Nanobody variants against a Peptococcus YlxR domain-containing protein

The nanobody covered a mostly helical surface of the target, a YlxR domain-containing protein from Peptococcus. Hydrophobic side chains lay across the middle of this surface, with acidic residues along one side and a short loop at another edge. All structures and effects described here came from a predictive model, were not measured, and may not reflect real binding.

Target sequence: MSKKVPVRTCLACGEKFPKRDLMRIVRTPEGDFHLDPSGKMQGRGAYLCKQSTCLANSVLRKRLQASFKTSVDDDQFAHLLEEVSAYVDQQ

Starting nanobody: QVQLQQSGGGLVQAGGSLRLSCAASGRTSITFLMGWFRQAPGKEREFVGGINLALDTPTYADSVRGRFTISRDDAKATVYLQMNSLKPEDTAVYYCATSNRVRVDWSELPKFIWGQGTQVTVSS

The two are predicted to dock like this:
Amino acid sequence: MSKKVPVRTCLACGEKFPKRDLMRIVRTPEGDFHLDPSGKMQGRGAYLCKQSTCLANSVLRKRLQASFKTSVDDDQFAHLLEEVSAYVDQQ
Amino acid sequence: QVQLQQSGGGLVQAGGSLRLSCAASGRTSITFLMGWFRQAPGKEREFVGGINLALDTPTYADSVRGRFTISRDDAKATVYLQMNSLKPEDTAVYYCATSNRVRVDWSELPKFIWGQGTQVTVSS
Repeated sequence: MSKKVPVRTCLACGEKFPKRDLMRIVRTPEGDFHLDPSGKMQGRGAYLCKQSTCLANSVLRKRLQASFKTSVDDDQFAHLLEEVSAYVDQQ
Repeated sequence: QVQLQQSGGGLVQAGGSLRLSCAASGRTSITFLMGWFRQAPGKEREFVGGINLALDTPTYADSVRGRFTISRDDAKATVYLQMNSLKPEDTAVYYCATSNRVRVDWSELPKFIWGQGTQVTVSS
């Protein structure tokens, strides 16, 4: 009777959530990071839950670097977080 | 909307120390910036120090650099202001401030959400 719901792991906290409750982050070939609300952007994705403790967590940048195997400078990280803030504010 | 709960403050002799706390709460409480301003009687509210939580980058006003230190407890959504070597000139009402923007300039006071204020009095 119950439908199996896809789950993914939050990049920041490492806990599992239904995919629909997470925000997908994609890295472009140019090395920029963007939210992918539609799930249709090409490339490797990582997932982040909407909880404030994950979004402002000091570990997030390090986890992003590890997940995408690249350094993330201040401007790239701040830009992503501005997208996150705008998205969460719309919800 | 995010709400800020301030604690700490009080009366201390010059050379003493105090620690202020500011805890964020609320359903949509993304707090990328958290910091303190202060306002002495008859003066404008001025920046004291703050932290960009996303970038883990503190900033201090020149008048407090080396004496005040900001720390964070992410699990409690709280930041602390440790105030050492206090001077009578530090006497003011201290306000916690927060923003859900990562790149807000600390001089842009209308863009912050404010705590209720706490009195710090440093006697000579």

Residues are numbered sequentially along each chain, without an antibody numbering scheme. In the starting complex, the binder's CDR1 residues Ile30 and Phe32 lay against target Leu55, Ala56, Leu81 and Val88, and its CDR2 residue Leu55 met target Phe77. In CDR3, Asn100, Val102 and Arg103 ran along the target helix carrying Ala78, Glu82, Ser85 and Asp89. Framework residues Arg72 and Asp74 hydrogen-bonded to the target backbone at Ala56 and Ser58. Each variant was built on the best design so far, called the working design, and compared with it.

Variant 1. Where binder Asn100 was changed to Ser in CDR3, predicted affinity was preserved. Asparagine had hydrogen-bonded to target Asp89 and, through its backbone, to target Ser85, whereas the shorter serine only grazed Ser85. The binder also lost two backbone hydrogen bonds to target Glu82, but gained contacts with target Ser52, Ala56 and Ser85 that may have compensated. The working design stayed as it was.

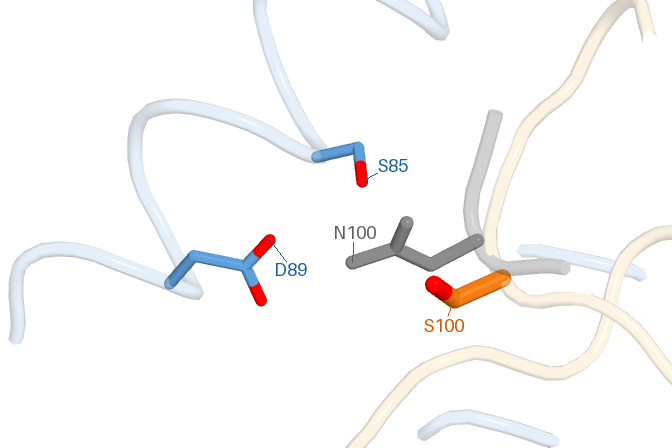
Binder Asn100 to Ser beside target Ser85 and Asp89, with the old side chain in gray, the new one in orange and target residues in blue. Throughout, dashed lines are the polar contacts of just the one model drawn; only those that persist from model to model count as bonds in the text.

Variant 2. With Arg103 to Val in CDR3, the binder was predicted to hold the target more loosely. Arginine had rested against target Ala78 and made a backbone hydrogen bond to target Glu82, while valine scarcely reached either. A short, branched side chain probably covered this helix less well, and it offered no positive charge to an acidic neighborhood. The change was dropped.

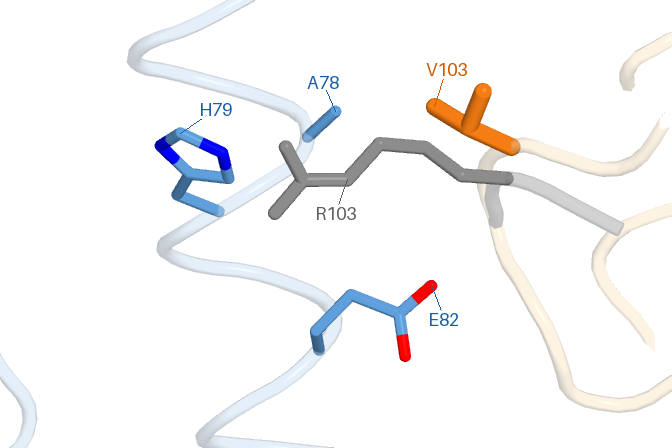
Binder Arg103 to Val, with target Ala78, His79 and Glu82.

Variant 3. In comparison to the working design, the binder carrying Asn100 to Leu showed a loss of predicted affinity. The model could not place it reliably, so its contacts were unknown. Leucine is close to asparagine in size but has no polar side-chain group, which plausibly made it a poor neighbor for target Ser85 and Asp89. Asn100 was retained.

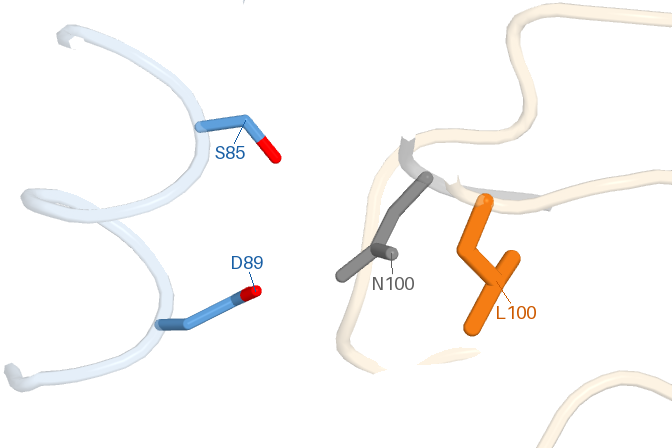
Binder Asn100 to Leu, with target Ser85 and Asp89.

Variant 4. When Phe32 was changed to Val in CDR1, predicted affinity fell steeply, and the position of the binder became uncertain. The phenylalanine ring had spanned target Leu55, Ala56 and Leu81. Valine is also hydrophobic, but was probably too short to cover that patch. Phe32 stayed.

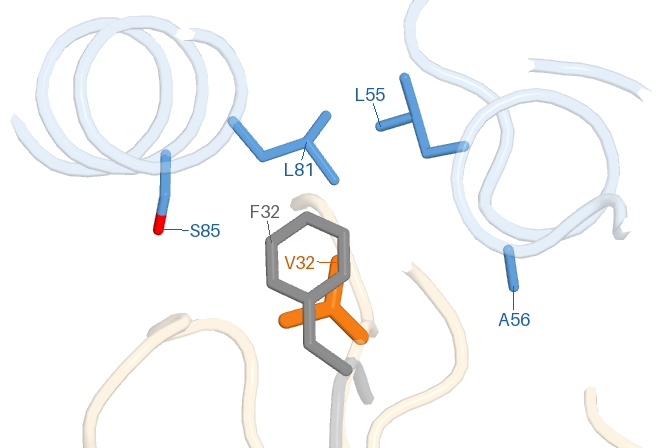
Binder Phe32 to Val, with target Leu55, Ala56, Leu81 and Ser85.

Variant 5. With Ala54 to Phe in CDR2, the binder was expected to bind far more loosely. Alanine had made only glancing contact with target Phe77 and Leu81, and the variant gave no dependable model of the complex. Although those neighbors are hydrophobic, there may have been no room for a ring between them and the binder. The change was discarded.

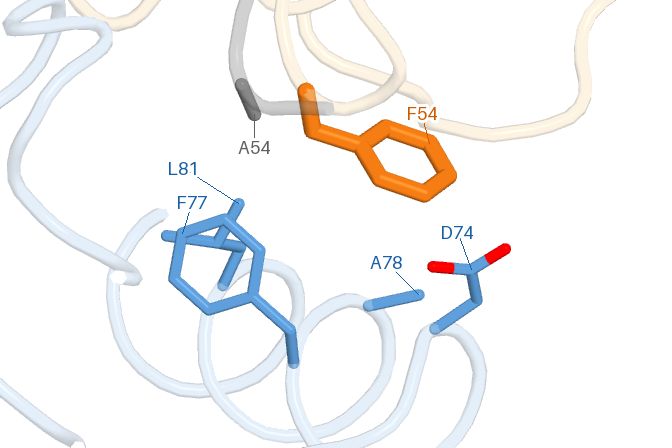
Binder Ala54 to Phe, with target Asp74, Phe77, Ala78 and Leu81.

Variant 6. Relative to the working design, the binder carrying both Ile30 to Trp in CDR1 and Val102 to His in CDR3 showed a large loss of predicted affinity. Ile30 had fitted against target Leu55 and Val88, and Val102 against target Ala78, Leu81 and Glu82. No trustworthy arrangement emerged for the variant. Either ring could have crowded a site that suited a compact aliphatic side chain, but their effects could not be separated. Neither was kept.

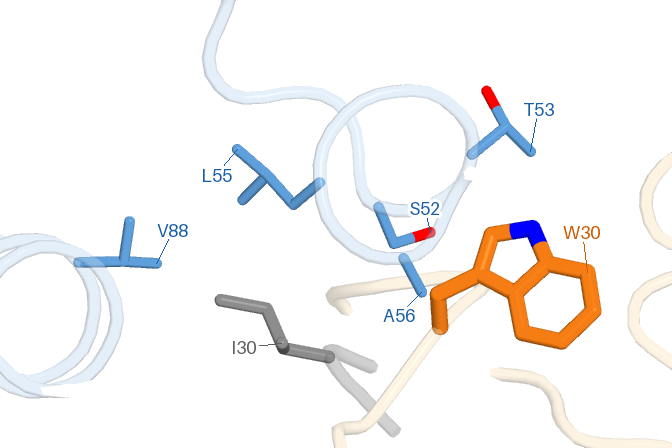
Binder Ile30 to Trp near target Leu55, Ala56 and Val88, with the variant superimposed on the earlier design's pose.

Variant 7. Where Asn100 was changed to Tyr, predicted affinity dropped, and the model did not settle on a binding position. Tyrosine can hydrogen-bond, but its hydroxyl sits at the end of a large ring. Together with the serine and leucine variants, this suggested that the spot beside target Ser85 and Asp89 suited a side chain both small and polar. Asn100 remained.

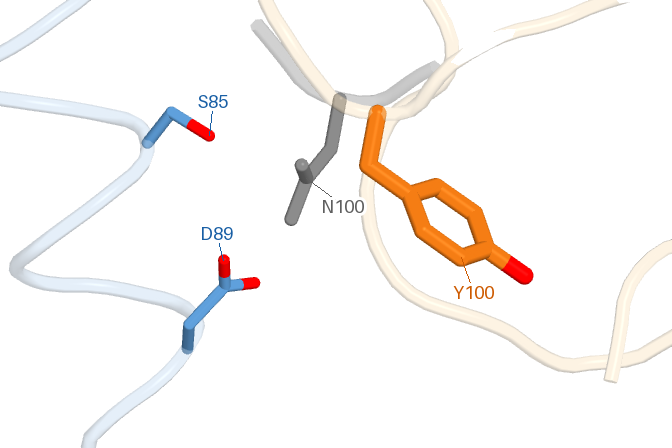
Binder Asn100 to Tyr, with target Ser85 and Asp89.

Variant 8. With Phe32 to Asn, the binder was predicted to bind more loosely. Its placement was again unreliable, and a small amide seemed unlikely to replace the ring on target Leu55, Ala56 and Leu81. The loss was milder than with valine, so polarity alone did not account for the results here. The common factor was removal of the large aromatic side chain. The change was dropped.

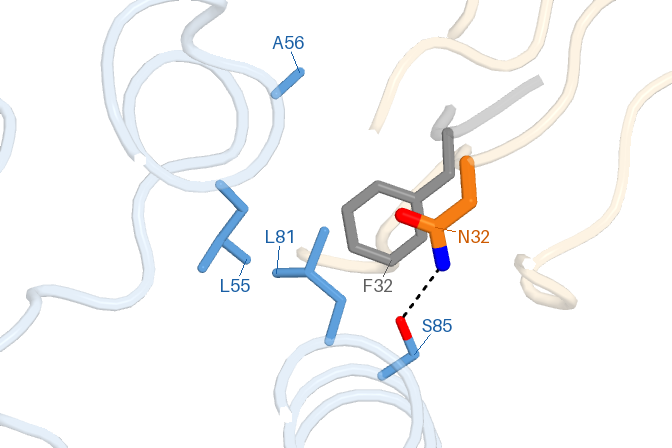
Binder Phe32 to Asn, with target Leu55, Ala56, Leu81 and Ser85.

Variant 9. Compared with the working design, the binder carrying Val102 to Trp showed a large loss of predicted affinity, with no convincing placement on the target. Valine had nestled among target Ala78, Leu81 and Glu82 while its backbone hydrogen-bonded to Glu82. The much larger indole probably could not fit with CDR3 lying so close to the helix. Val102 was retained.

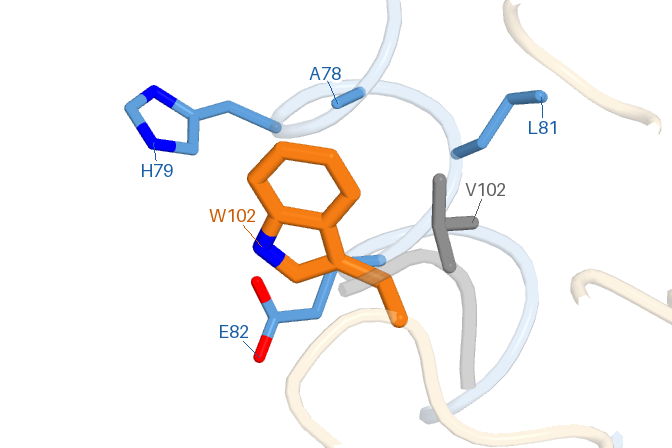
Binder Val102 to Trp, with target Ala78, His79, Leu81 and Glu82.

Variant 10. When Arg101 was changed to Trp in CDR3, predicted affinity held roughly level. Arginine had only brushed target Glu82, and tryptophan found no lasting partner, so it probably lay outside the closely packed area. Binder Ile30 gained contact with target Ser85, while Phe32 lost target Ala56 and the backbone bonds from Val102 and Arg103 to Glu82 disappeared. The change was not carried forward.

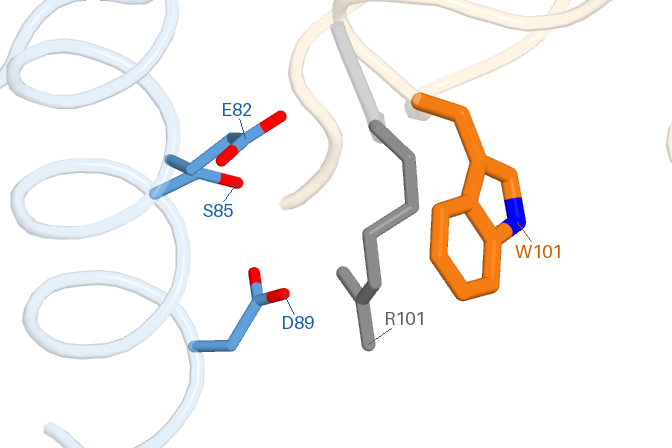
Binder Arg101 to Trp, with target Glu82, Ser85 and Asp89.

Variant 11. With Phe112 to Tyr in CDR3, the binder was expected to bind much like the working design. Neither ring made steady contact with the target, leaving the added hydroxyl no partner there. Backbone hydrogen bonds from binder Asn100, Val102 and Arg103 were lost without an evident cost. Phe112 stayed.

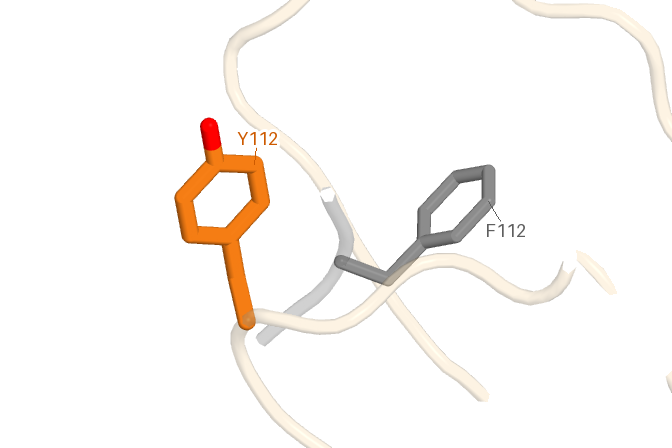
Binder Phe112 to Tyr, with no target residue close enough to be drawn.

Variant 12. In comparison to the working design, the binder carrying Ser29 to Phe in CDR1 showed a gain in predicted affinity. Like serine, the ring only skimmed target Ser52, so direct packing did not explain the gain. Neighboring Thr31, however, formed backbone and side-chain hydrogen bonds to Ser52. In CDR3, Arg103 gained a salt bridge with target Glu82, while it and Val102 lost their backbone bonds to that residue. The ring may have acted by adjusting how the loops sat. This variant became the working design.

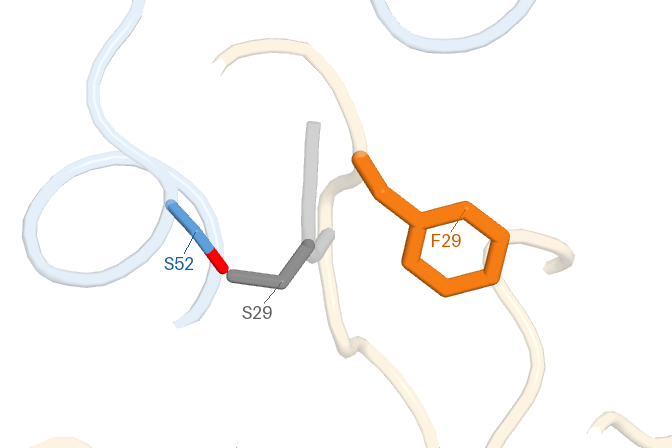
Binder Ser29 to Phe, with target Ser52.

Variant 13. Where Thr31 was changed to Pro in CDR1, predicted affinity climbed sharply. Proline gave up threonine's hydrogen bonds to target Ser52 and lay only lightly against Ser52 and Ala56. Binder Arg101 took over the salt bridge to target Glu82 from Arg103, Val102 regained its backbone bond to Glu82, and binder Leu55 met target Asp74. Asn100 lost its bond to target Asp89. These exchanges did not clearly explain so large a gain, but proline restricts the backbone and may have held CDR1 in a shape suited to the target. Pro31 joined Phe29 in the working design.

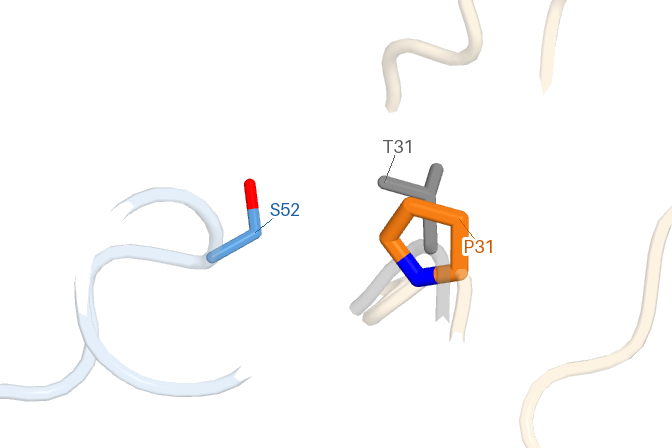
Binder Thr31 to Pro, with target Ser52.

Variant 14. With Phe29 to Gly and Ile30 to Val together in CDR1, the binder was predicted to bind more loosely. Ile30 had by then been touching target Ser52, Leu55, Ala56 and Val88, and the shorter valine kept only the first two. Glycine made just faint contact with target Ser52 and Asp89, and may have made the loop more flexible. Either change could have caused the loss, which came even though binder Asn100 recovered its bond to Asp89. Both were discarded.

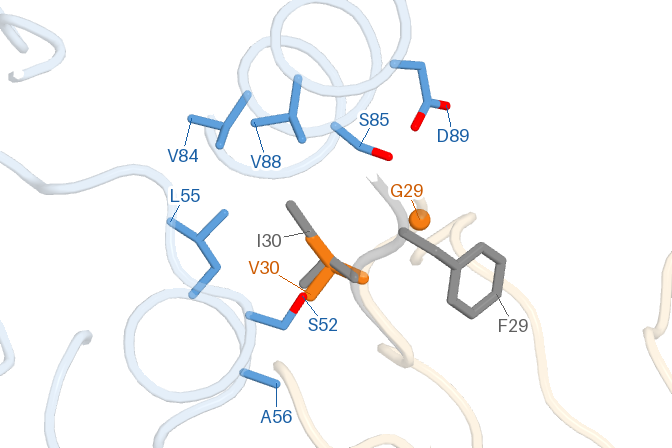
Binder Ile30 to Val and Phe29 to Gly, with target residues including Ser52, Leu55, Ala56, Val88 and Asp89.

Variant 15. Relative to the working design, the binder carrying Thr28 to Asn in CDR1 and Pro58 to Thr in CDR2 showed a gain in predicted affinity. Asparagine kept threonine's contact with target Val88 and also reached target Gln91, hydrogen-bonding to its backbone. Binder position 58 had no steady contact with the target before or after. The new bond offered a plausible explanation, but neither change was tested alone, and removing proline could have altered CDR2. Both entered the working design.

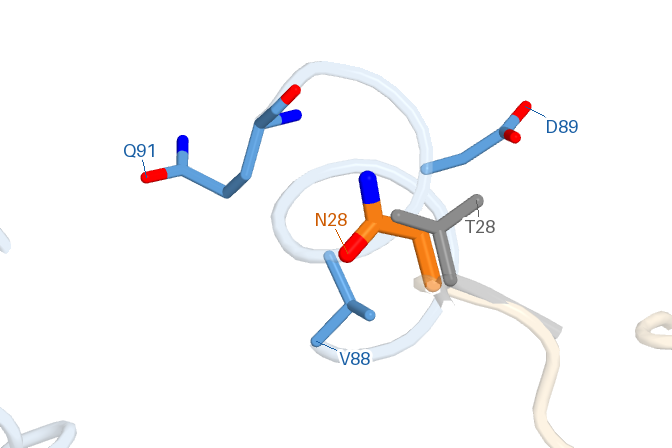
Binder Thr28 to Asn, with target Val88, Asp89 and Gln91.

Variant 16. When Phe32 was changed to Val again, now in the updated working design, predicted affinity fell steeply. The ring had been resting on target Ala56 and Leu81, and without it the model could not position the binder with confidence. The gains made elsewhere apparently had not reduced the need to cover this patch. Phe32 was retained.

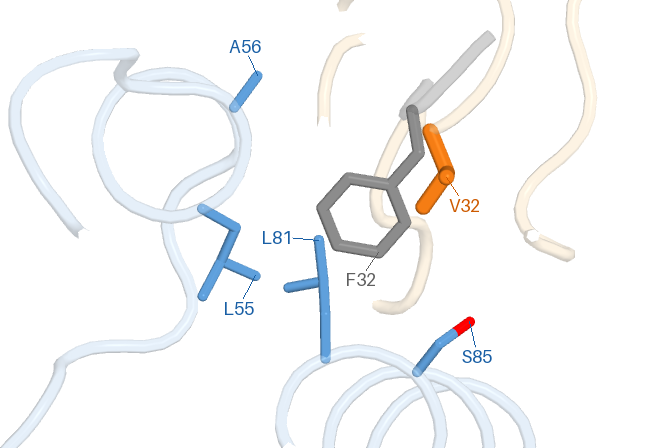
Binder Phe32 to Val, with target Leu55, Ala56, Leu81 and Ser85.

Variant 17. With Lys111 to Arg and Phe112 to Tyr in CDR3, the binder was expected to bind about as well as the working design. Both changes were conservative, and neither position engaged the target consistently before or after. Binder Ile30 picked up contacts with target Ala56 and Ser85, to no apparent benefit. Neither change was adopted.

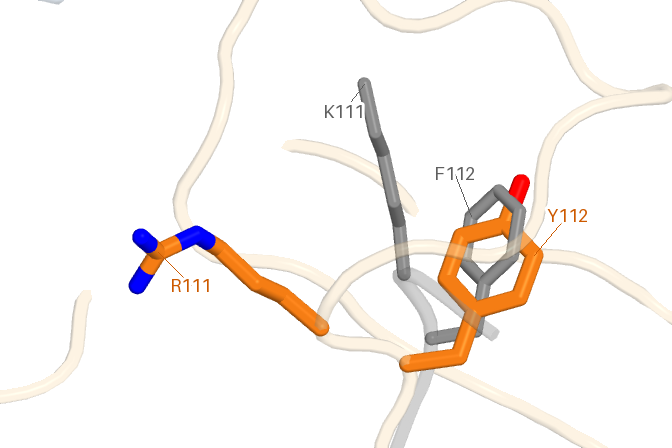
Binder Lys111 to Arg and Phe112 to Tyr, with no target residue near enough to be drawn.

Variant 18. Compared with the working design, the binder carrying Leu53 to Tyr in CDR2 showed a loss of predicted affinity. Leucine had only grazed target Ala56, whereas tyrosine pressed against it and formed a backbone-to-backbone hydrogen bond with target Ser58. Binder Ile30 and Asp56 also gained contacts. In the framework, however, Arg72 lost its packing on Ser58, and Asp74 lost both its contact with target Asn57 and its bond to the Ser58 backbone. The larger residue seemed to have displaced framework contacts worth more than the new ones. Leu53 stayed.

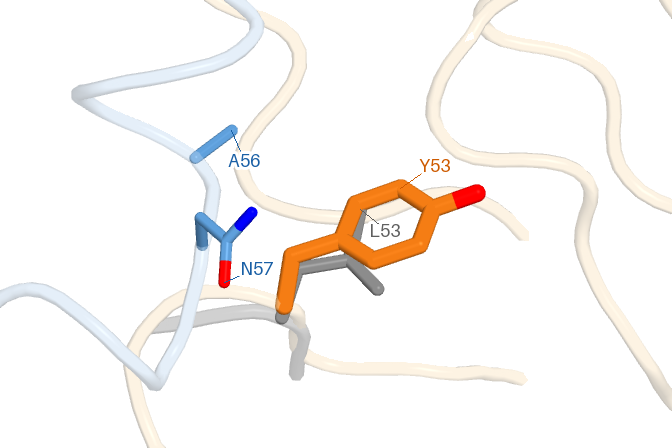
Binder Leu53 to Tyr, with target Ala56 and Asn57.

The best design overall was variant 15, which carried Thr28 to Asn, Ser29 to Phe, Thr31 to Pro and Pro58 to Thr. It was predicted to bind far better than the starting nanobody, and its interface was modelled with confidence.

Final nanobody: QVQLQQSGGGLVQAGGSLRLSCAASGRNFIPFLMGWFRQAPGKEREFVGGINLALDTTTYADSVRGRFTISRDDAKATVYLQMNSLKPEDTAVYYCATSNRVRVDWSELPKFIWGQGTQVTVSS

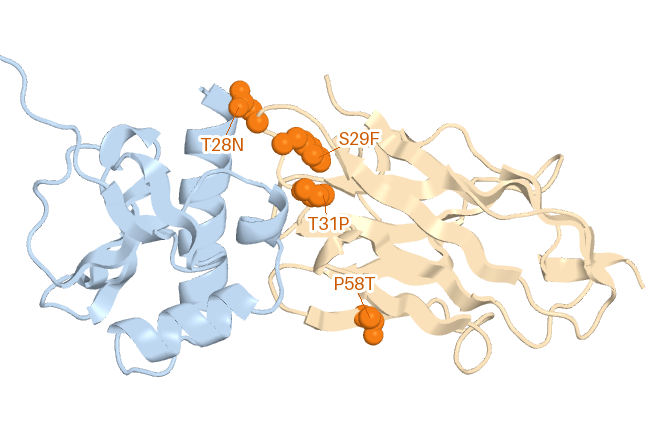
The whole final complex, with the target in pale blue, the binder in pale orange and the side chains that differ from the start as orange spheres.

On this target, the predictions favored hydrophobic side chains of closely matched size at the center of the interface. These were an aromatic ring at binder position 32 over target Ala56 and Leu81, isoleucine at 30 against target Leu55 and Val88, and a compact valine at 102 among target Ala78, Leu81 and Glu82. In CDR1 they also favored Phe29 and especially Pro31, probably for their effects on loop shape, since neither made much contact.

Around that center, the favored design matched polar groups to the target. It had a small polar residue at binder position 100 beside target Ser85, and Asn28 reaching the backbone of target Gln91. Arg101 and Arg103 formed salt bridges with target Glu82 and Asp75, respectively, although position 101 had earlier tolerated tryptophan. Framework Arg72 and Asp74 held the target from Ala56 to Ser58. The predictions weighed against shrinking binder Phe32 or Arg103, placing leucine at 100, and adding bulky rings at 53, 54, 100 or 102, even where a ring made new contacts of its own.